User: The target is a virulence factor domain-containing protein from Chloroflexota.
Target sequence: MTKVQIISWRDIPVQVRVKNGRFRQSQKLSSRFQQTVYRAAYRDKAIYGDAYREEWTLSKWQGREGEGGDVLTAVSAELEAAYNDERLDQLARNKGYEPHDN
Starting antibody Fv, numbered sequentially along each chain: VH: EVQLEQSGAELMKPGASVKISCKATGYLSKKKSYEWIKQRPGHSLEWIGEINSKTQLTYYNEKVKGKVTFTADASSNTAYMQLSSLTSEDSAVYYCARVLNGVLYWGQGTTLTVSS VL: DIELTQSPATLSVTPGDSVSLSCRASQSVDTLLHWYQQKSHESPRLLIKYASTLVSGIPSRFSGSGSGTDFTLSINSVETEDFGVYFCQQSMGGSFTFGGGTKLDIK

Predicted complex (target, then binder):
Amino acid sequence: MTKVQIISWRDIPVQVRVKNGRFRQSQKLSSRFQQTVYRAAYRDKAIYGDAYREEWTLSKWQGREGEGGDVLTAVSAELEAAYNDERLDQLARNKGYEPHDN
Amino acid sequence: EVQLEQSGAELMKPGASVKISCKATGYLSKKKSYEWIKQRPGHSLEWIGEINSKTQLTYYNEKVKGKVTFTADASSNTAYMQLSSLTSEDSAVYYCARVLNGVLYWGQGTTLTVSS
Amino acid sequence: DIELTQSPATLSVTPGDSVSLSCRASQSVDTLLHWYQQKSHESPRLLIKYASTLVSGIPSRFSGSGSGTDFTLSINSVETEDFGVYFCQQSMGGSFTFGGGTKLDIK
């Protein structure tokens, strides 16, 4: 059972990590994700204070069937597909949060 | 009082590796990001990169091209910078710093001398 | 990377003179530009944050101005304790860069 963790800035994913026993591997998502983080942080003025550097988060480790490297590739591809350019643009415009914030 | 305490000066031979530490105390120990800055004698300051001690996410300035490795231990509030394959170009003062209210607060610096 | 160009490289002045130091960015950094003083064998000391905000404890003879790409640090009536090197630093985005410095010499 491979365990998966996602690293995000607010609601914007940037990196996937996997572990299986002693196996550890990580992969950054495509540069458009980090670019979205910069755009969101600029809109929110997060770069004027501490929020840009302090609001990185880790998801819980969650189980996924498959070999570590295969799971890393699969999860990364799923995130690339789920976060199309329109969704990322909305995240940037909404200061790094998914729509529907109260 | 200094809230970022760096390890002492190092005298190294070319080709060796060295690890410089930076311990955060007081109010700065609550922050997660460590910045690293290099200053060669007579030169300006050069930001090397950063590590988030919570996520272990790192960012390196392209100019350091695999020279530098950051690690951090959140439980001890200590960050580390390892420099490998030392050359005389690595002789400098190295600062750690943390961002508080959008600005840098600096450690005392660690002098590295690489001499054959 | 955002390049910061400082001028002049060196200023030689008599105590009591007023001086202005320039920092120019290769692209806009809004007001995310900060000024430091560094004396020999010391860590940089923050003087001005966010282009124009004087840091608590810094003498009022220091002031900063500018936004976008052109920034100025001014010292009104230089004192002998002011000699040293002055750096600008930008904090736009996720990376930092520093200017090459201006050395302020007494004489």
């Amino acid at each position: 059972m491979t365990k998966v963790q996602i690293i995000s800035w607010r609601d914007i994913p940037v990196q996937v990590r996997v572990k299986n026993g002693r196996f550890r591997q990580s992969q950054k998502l495509s540069s458009r994700f980090q670019q979205t983080v910069y755009r969101a942080a600029y809109r929110d003025k997060a770069i004027y204070g501490d929020a840009y550097r302090e609001e990185w988060t880790l998801s819980k480790w969650q189980g996924r069937e498959g070999e570590g490297g295969d799971v890393l590739t699969a999860v990364s591809a799923e995130l690339e597909a789920a976060y199309n350019d329109e969704r990322l643009d909305q995240l940037a415009r909404n200061k790094g949060y998914e729509p529907h914030d109260n | 009082e200094v809230q970022l305490e760096q390890s002492g000066a190092e005298l190294m031979k070319p080709g060796a590796s060295v690890k410089i530490s930076c311990k955060a105390t007081g109010y700065l120990s609550k922050k997660k990001s460590y910045e690293w800055i290099k200053q060669r004698p007579g030169h300006s300051l050069e930001w090397i990169g950063e590590i988030n001690s919570k996520t272990q996410l790192t960012y390196y300035n392209e100019k350091v091209k695999g020279k530098v490795t950051f690690t951090a231990d959140a439980s001890s509030n200590t960050a580390y910078m390892q420099l490998s394959s030392l050359t005389s170009e690595d002789s400098a003062v190295y600062y750690c710093a943390r961002v508080l209210n959008g600005v840098l607060y600096w450690g005392q610096g660690t002098t590295l001398t690489v001499s054959s | 990377d955002i390049e910061l160009t400082q001028s002049p490289a060196t200023l030689s002045v008599t105590p009591g003179d007023s001086v202005s130091l320039s920092c120019r960015a290769s692209q806009s950094v809004d007001t995310l530009l900060h000024w430091y003083q560094q004396k020999s064998h010391e860590s940089p000391r923050l003087l001005i944050k966010y282009a124009s905000t004087l840091v608590s404890g810094i003498p009022s003879r220091f002031s900063g101005s500018g936004s976008g790409t052109d920034f100025t640090l001014s010292i009104n009536s230089v004192e002998t304790e002011d000699f040293g090197v002055y750096f600008c630093q930008q904090s736009m985005g996720g990376s930092f860069t520093f200017g090459g410095g201006t050395k302020l010499d007494i004489k």

Reply: All structures and binding outcomes here are computed predictions, not laboratory measurements.

User: Heavy-chain T55 in CDR-H2 rests against target I7, W56 and L58, with a backbone hydrogen bond to R17; light-chain G93 has no lasting contact. Is the binder improved by T55V+G93K?

Reply: It appears so in the prediction, and this becomes the template, the design to build on and beat. V55 keeps those contacts and adds target T57, while K93 grazes Y38. Neighboring heavy-chain K54 and Q56 gain hydrogen bonds. Valine plausibly suits this largely nonpolar patch, though either replacement could be responsible.

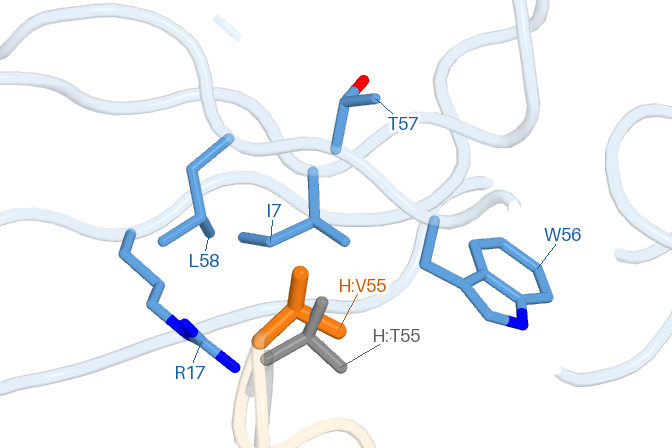
Heavy-chain T55V near target I7, W56 and L58, with the old side chain gray, the new orange and target residues blue. These views use one predicted model apiece and draw its polar contacts as dashes; the text counts only contacts that most of the models share.

User: Heavy-chain V55 occupies that patch, and light-chain Y50 lies against target Y48, hydrogen-bonding to its backbone. Does V55Y+Y50V bring about stronger binding than the template's?

Reply: No, predicted binding weakens sharply. Y55 bonds to target E54's backbone but loses I7 and T57, and V50 loses the Y48 bond. The ring may be too bulky at 55, or missed at 50.

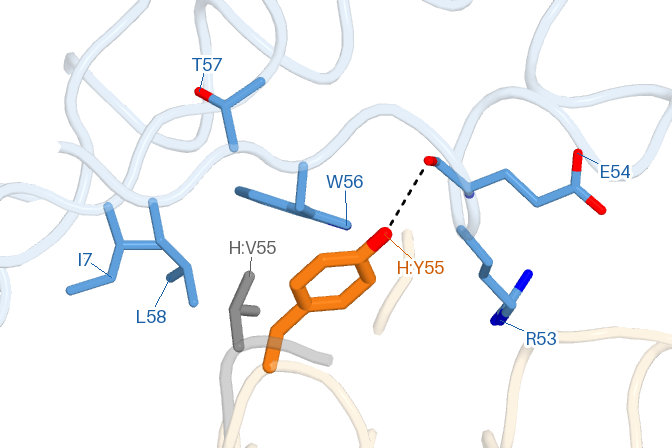
Heavy-chain V55Y with target I7, E54, W56 and L58.

User: Heavy-chain E35 forms a salt bridge with target R53, and heavy-chain T58 a backbone bond with K28. After E35F+T58K, plus Y50E at the light-chain contact with Y48, does the binder bind more or less avidly?

Reply: Less avidly, the prediction suggests. K58 keeps its bond, but F35 merely leans on R53 and E50 hardly reaches Y48. Losing the charge pair, the tyrosine or both probably hurts.

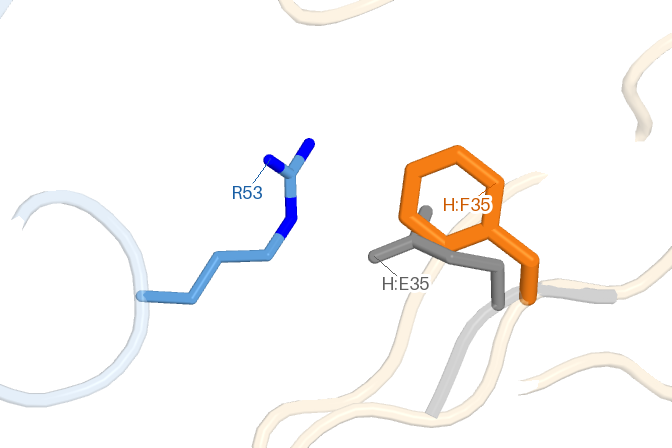
Heavy-chain E35F beside target R53.

User: Heavy-chain L100 in CDR-H3 only brushes target D50. Can the L100K variant out-bind the template?

Reply: No, it is predicted roughly to tie, so the template stays. K100 is just as peripheral, and the opposite charges form no salt bridge.

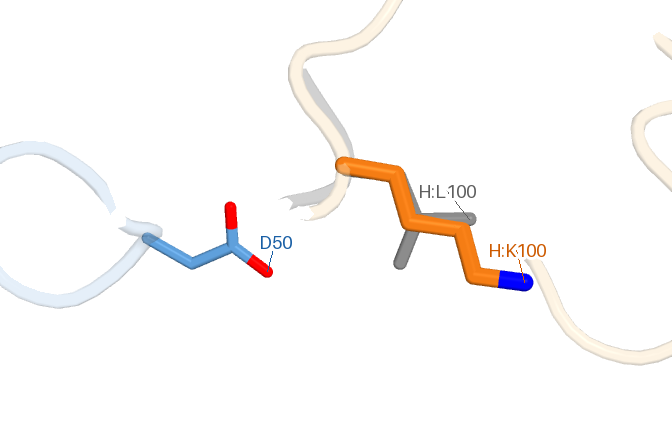
Heavy-chain L100K near target D50.

User: Does heavy-chain E35W alone, at the salt bridge with target R53, reduce binding?

Reply: Yes, it reduces predicted binding. W35 scarcely meets R53, and heavy-chain S33 loses its backbone bond to target E54. As with phenylalanine, an aromatic ring seems a poor substitute for the acid.

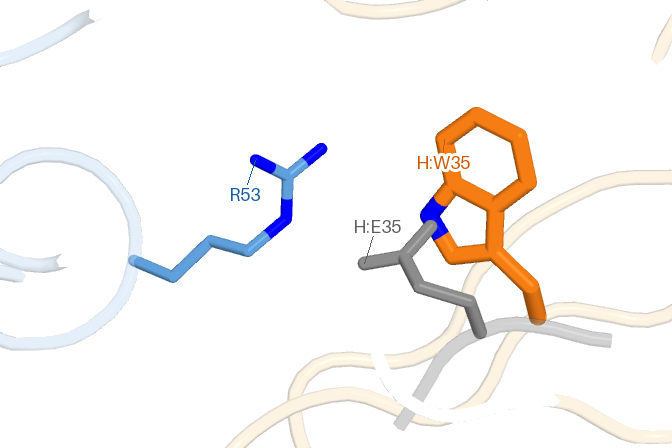
Heavy-chain E35W beside target R53.

User: Heavy-chain V55 sits on the target's W56 patch, while light-chain S91 and K93 skim I47 and Y38. Quick question: does V55T+S91N+K93G make the binder bind better?

Reply: No, it is predicted to bind worse. T55 loses target T57, heavy-chain Q56 and T58 lose backbone bonds, and N91 and G93 make only faint contacts. This undoes the first step, supporting that pair without separating its members.

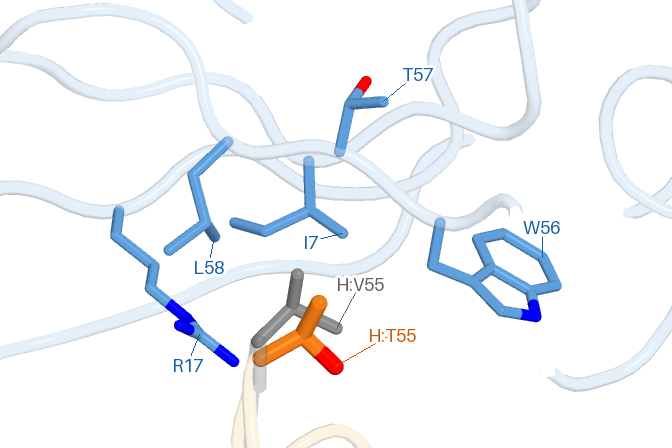
Heavy-chain V55T with target I7, W56, T57 and L58.

User: Heavy-chain V99 presses on target R53, and heavy-chain G102 bonds through its backbone to D50. Is the binder improved by V99I+G102R?

Reply: It appears not; modelled binding worsens greatly. I99 still meets R53, but R102 lies on target Y48 and the D50 bond disappears. The loop may need glycine's small size, though isoleucine could contribute.

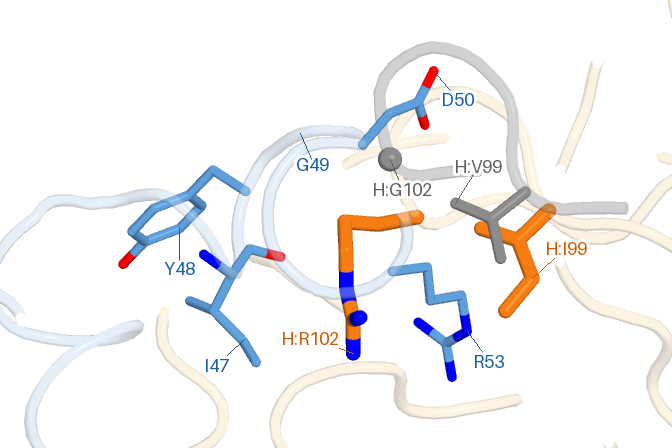
Heavy-chain V99I+G102R with target Y48, D50 and R53.

User: Heavy-chain K31 touches target E54 and salt-bridges D50; light-chain K93 skims Y38. Does K31R+K93V bring about stronger binding?

Reply: No, predicted binding about matches the template's. R31 bridges both acids and V93 settles against target Y38 and I47, but heavy-chain S33 and light-chain M92 and G94 lose backbone bonds. Gains and losses may cancel.

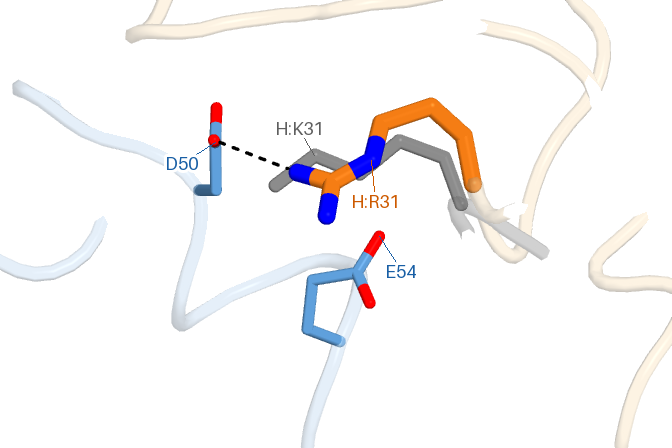
Heavy-chain K31R with target D50 and E54.

User: After heavy-chain L100Y, at the marginal contact with target D50, is binding more or less avid?

Reply: More avid, by the prediction, making this the new template. Y100 itself remains marginal, but heavy-chain S33 gains a hydrogen bond to target E54. Tyrosine may steady the neighboring loops; its direct contacts do not explain the gain.

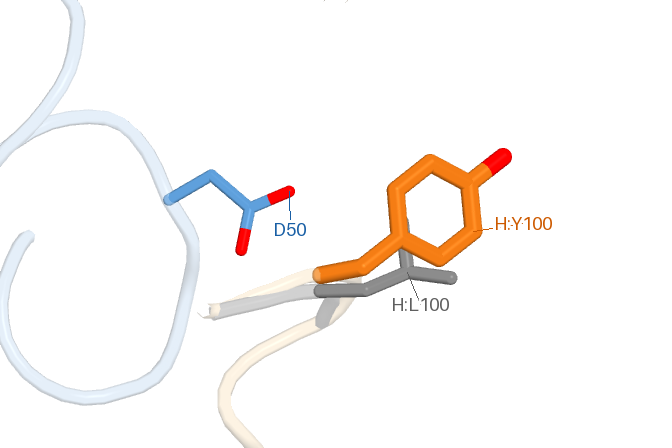
Heavy-chain L100Y near target D50.

User: Heavy-chain S33 hydrogen-bonds to target E54, heavy-chain Y100 brushes D50, and light-chain Y50 bonds to Y48. Can S33F+Y100Q+Y50L out-bind the template?

Reply: No, it falls far short in the prediction. F33 trades its E54 bonds for contact with target R53 and W56, Q100 stays peripheral, and L50 touches Y48 without bonding. Lost hydrogen bonds are a likely cause, though the helpful Y100 is gone too.

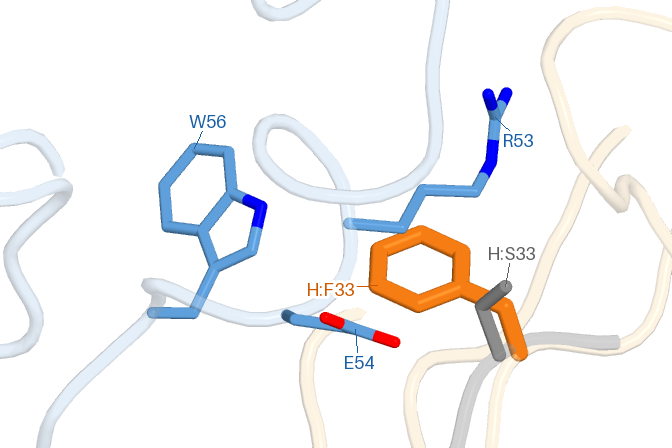
Heavy-chain S33F with target R53, E54 and W56.

User: Heavy-chain Q56 makes a backbone bond to target R17, and light-chain S91 grazes I47. Does Q56G+S91N reduce binding?

Reply: No, predicted binding holds, and the template is unchanged. G56 only skims R17, while N91 lightly touches target I47 and R53. The R17 bond looks dispensable, unless asparagine compensates.

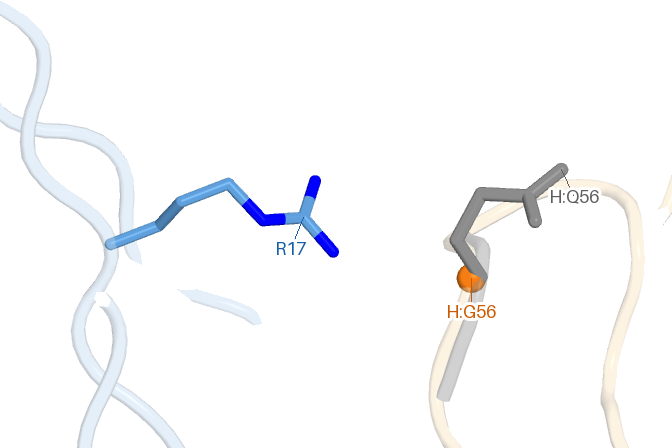
Heavy-chain Q56G beside target R17.

User: On the heavy chain, L57 contacts target Q15 and W56, Y59 contacts K28 and hydrogen-bonds to Q34, and N101 makes a backbone bond to D50. Does L57V+Y59E+N101I make it bind better?

Reply: No, it is predicted to bind much worse. V57 swaps Q15 for I7, and E59 shifts to target Y38 and Y52. I101 keeps its bond, but heavy-chain G102 and K54 lose theirs. Both loops seem disturbed, with no single culprit identifiable.

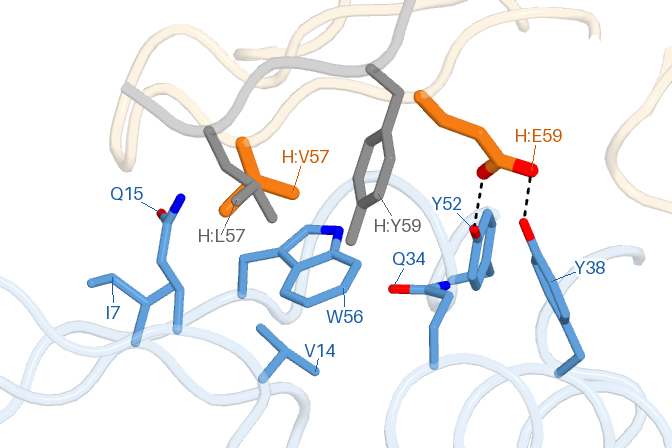
Heavy-chain L57V+Y59E with target I7, Q15, Q34, Y38, Y52 and W56.

User: Heavy-chain Y59 bonds to target Q34, light-chain D30 bonds to Y42, and light-chain S91 grazes I47. Is the binder improved by Y59F+D30E+S91N?

Reply: It appears so in the prediction, and all three enter the template. F59 gives up the bond and lies against target Q34 and W56. The longer E30 hydrogen-bonds to both Y42 and Y48, while N91 stays marginal. Extra reach at 30 and nonpolar contact at 59 are plausible reasons, neither isolated.

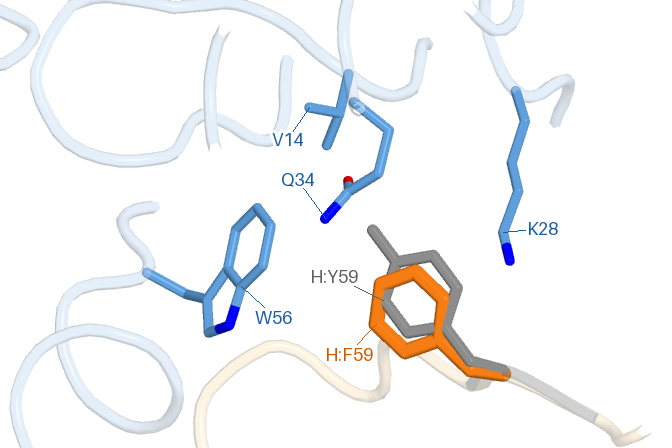
Heavy-chain Y59F with target K28, Q34 and W56.

User: Heavy-chain K31 salt-bridges target D50, heavy-chain V99 meets R53, and heavy-chain Y100 brushes D50. Does K31R+V99I+Y100D bring about stronger binding?

Reply: No, computed binding weakens. R31 and I99 preserve their contacts, but D100 puts negative charge near target D50, and heavy-chain S33 loses the E54 bond gained with tyrosine. Repulsion and the missing tyrosine may both matter.

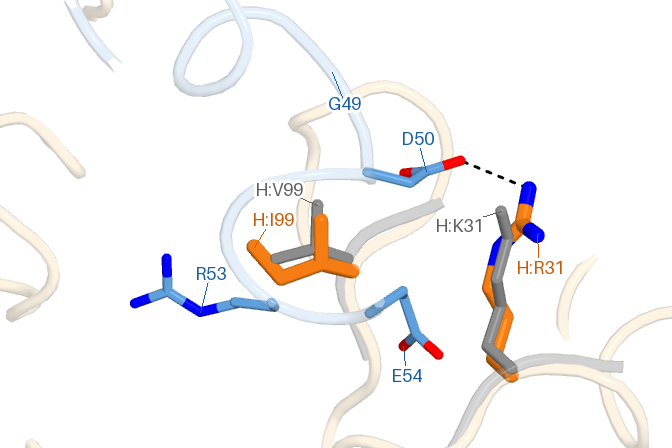
Heavy-chain K31R+V99I with target D50, R53 and E54.

User: Heavy-chain S33 bonds to target E54, and heavy-chain V99 rests on R53. After S33N+V99P, is binding more or less avid?

Reply: Apparently neither; predicted binding looks unchanged, and the template stands. N33 keeps the backbone bond to E54, and both new residues touch R53. Compact side chains seem tolerated, and serine's side-chain bond looks nonessential.

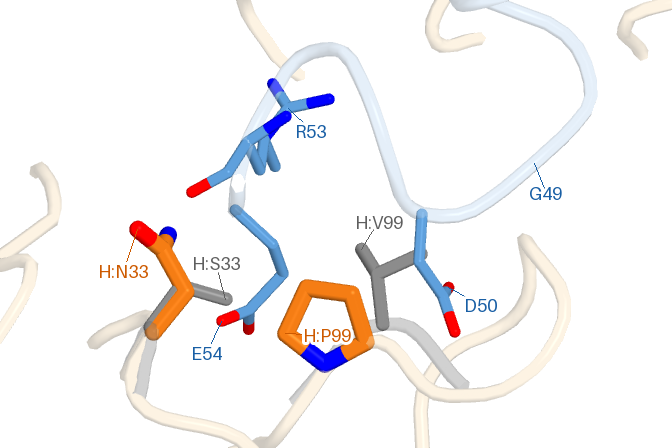
Heavy-chain S33N+V99P with target R53 and E54.

User: Heavy-chain S33 and G102 hydrogen-bond to target E54 and D50, respectively. Can S33F+G102D out-bind the template?

Reply: No, it is predicted to fall far short. F33 again exchanges E54 for R53 and W56, and D102 leaves D50 for target Y48 and G49. Added bulk at either position may spoil the backbone bonding to these acids.

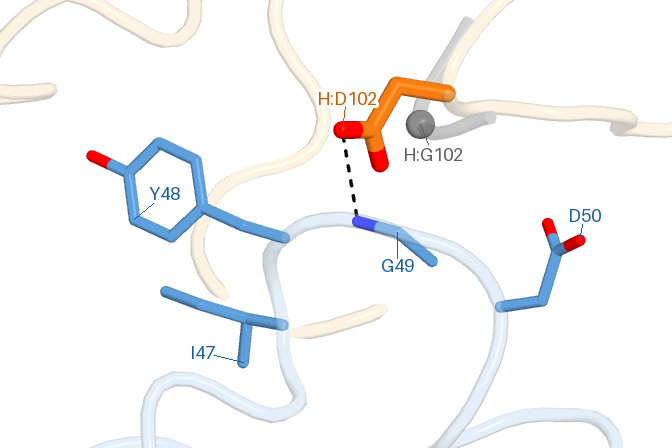
Heavy-chain G102D with target Y48, G49 and D50.

User: Which design is best overall, and what does this target want?

Reply: The best carries heavy-chain T55V+Y59F+L100Y and light-chain D30E+S91N+G93K. It is predicted to bind far better than the start, with a confidently modelled interface.
Its sequence: VH: EVQLEQSGAELMKPGASVKISCKATGYLSKKKSYEWIKQRPGHSLEWIGEINSKVQLTFYNEKVKGKVTFTADASSNTAYMQLSSLTSEDSAVYYCARVYNGVLYWGQGTTLTVSS VL: DIELTQSPATLSVTPGDSVSLSCRASQSVETLLHWYQQKSHESPRLLIKYASTLVSGIPSRFSGSGSGTDFTLSINSVETEDFGVYFCQQNMKGSFTFGGGTKLDIK

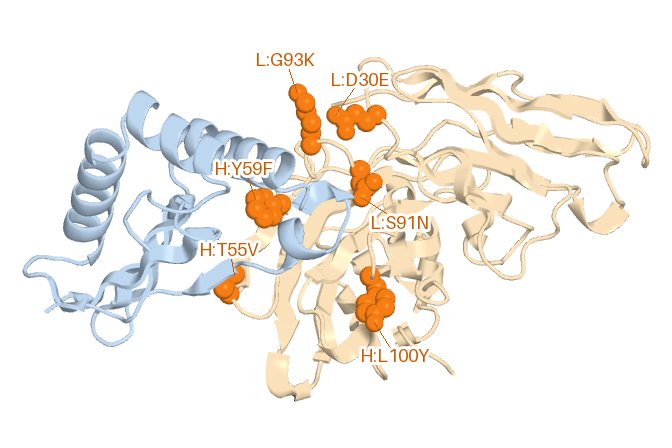
The final complex, target pale blue and binder pale orange, with side chains that differ from the start as orange spheres.

The predictions favor acids at heavy-chain 35 and 50 to pair with target R53, with direct evidence only for 35. Around target D50 and E54, they favor a positive residue at heavy-chain 31, a compact polar one at 33, glycine at 102 and, apparently indirectly, tyrosine at 100.

On the target's W56 patch, they favor nonpolar heavy-chain V55, L57 and F59. Facing target Y42 and Y48, they favor hydrogen-bonding partners, light-chain E30 and Y50.

They argue against aromatics at heavy-chain 35. From combined replacements only, they also discourage bulk at heavy-chain 33, 55 and 102, acids at 59 and 100, and removing light-chain Y50.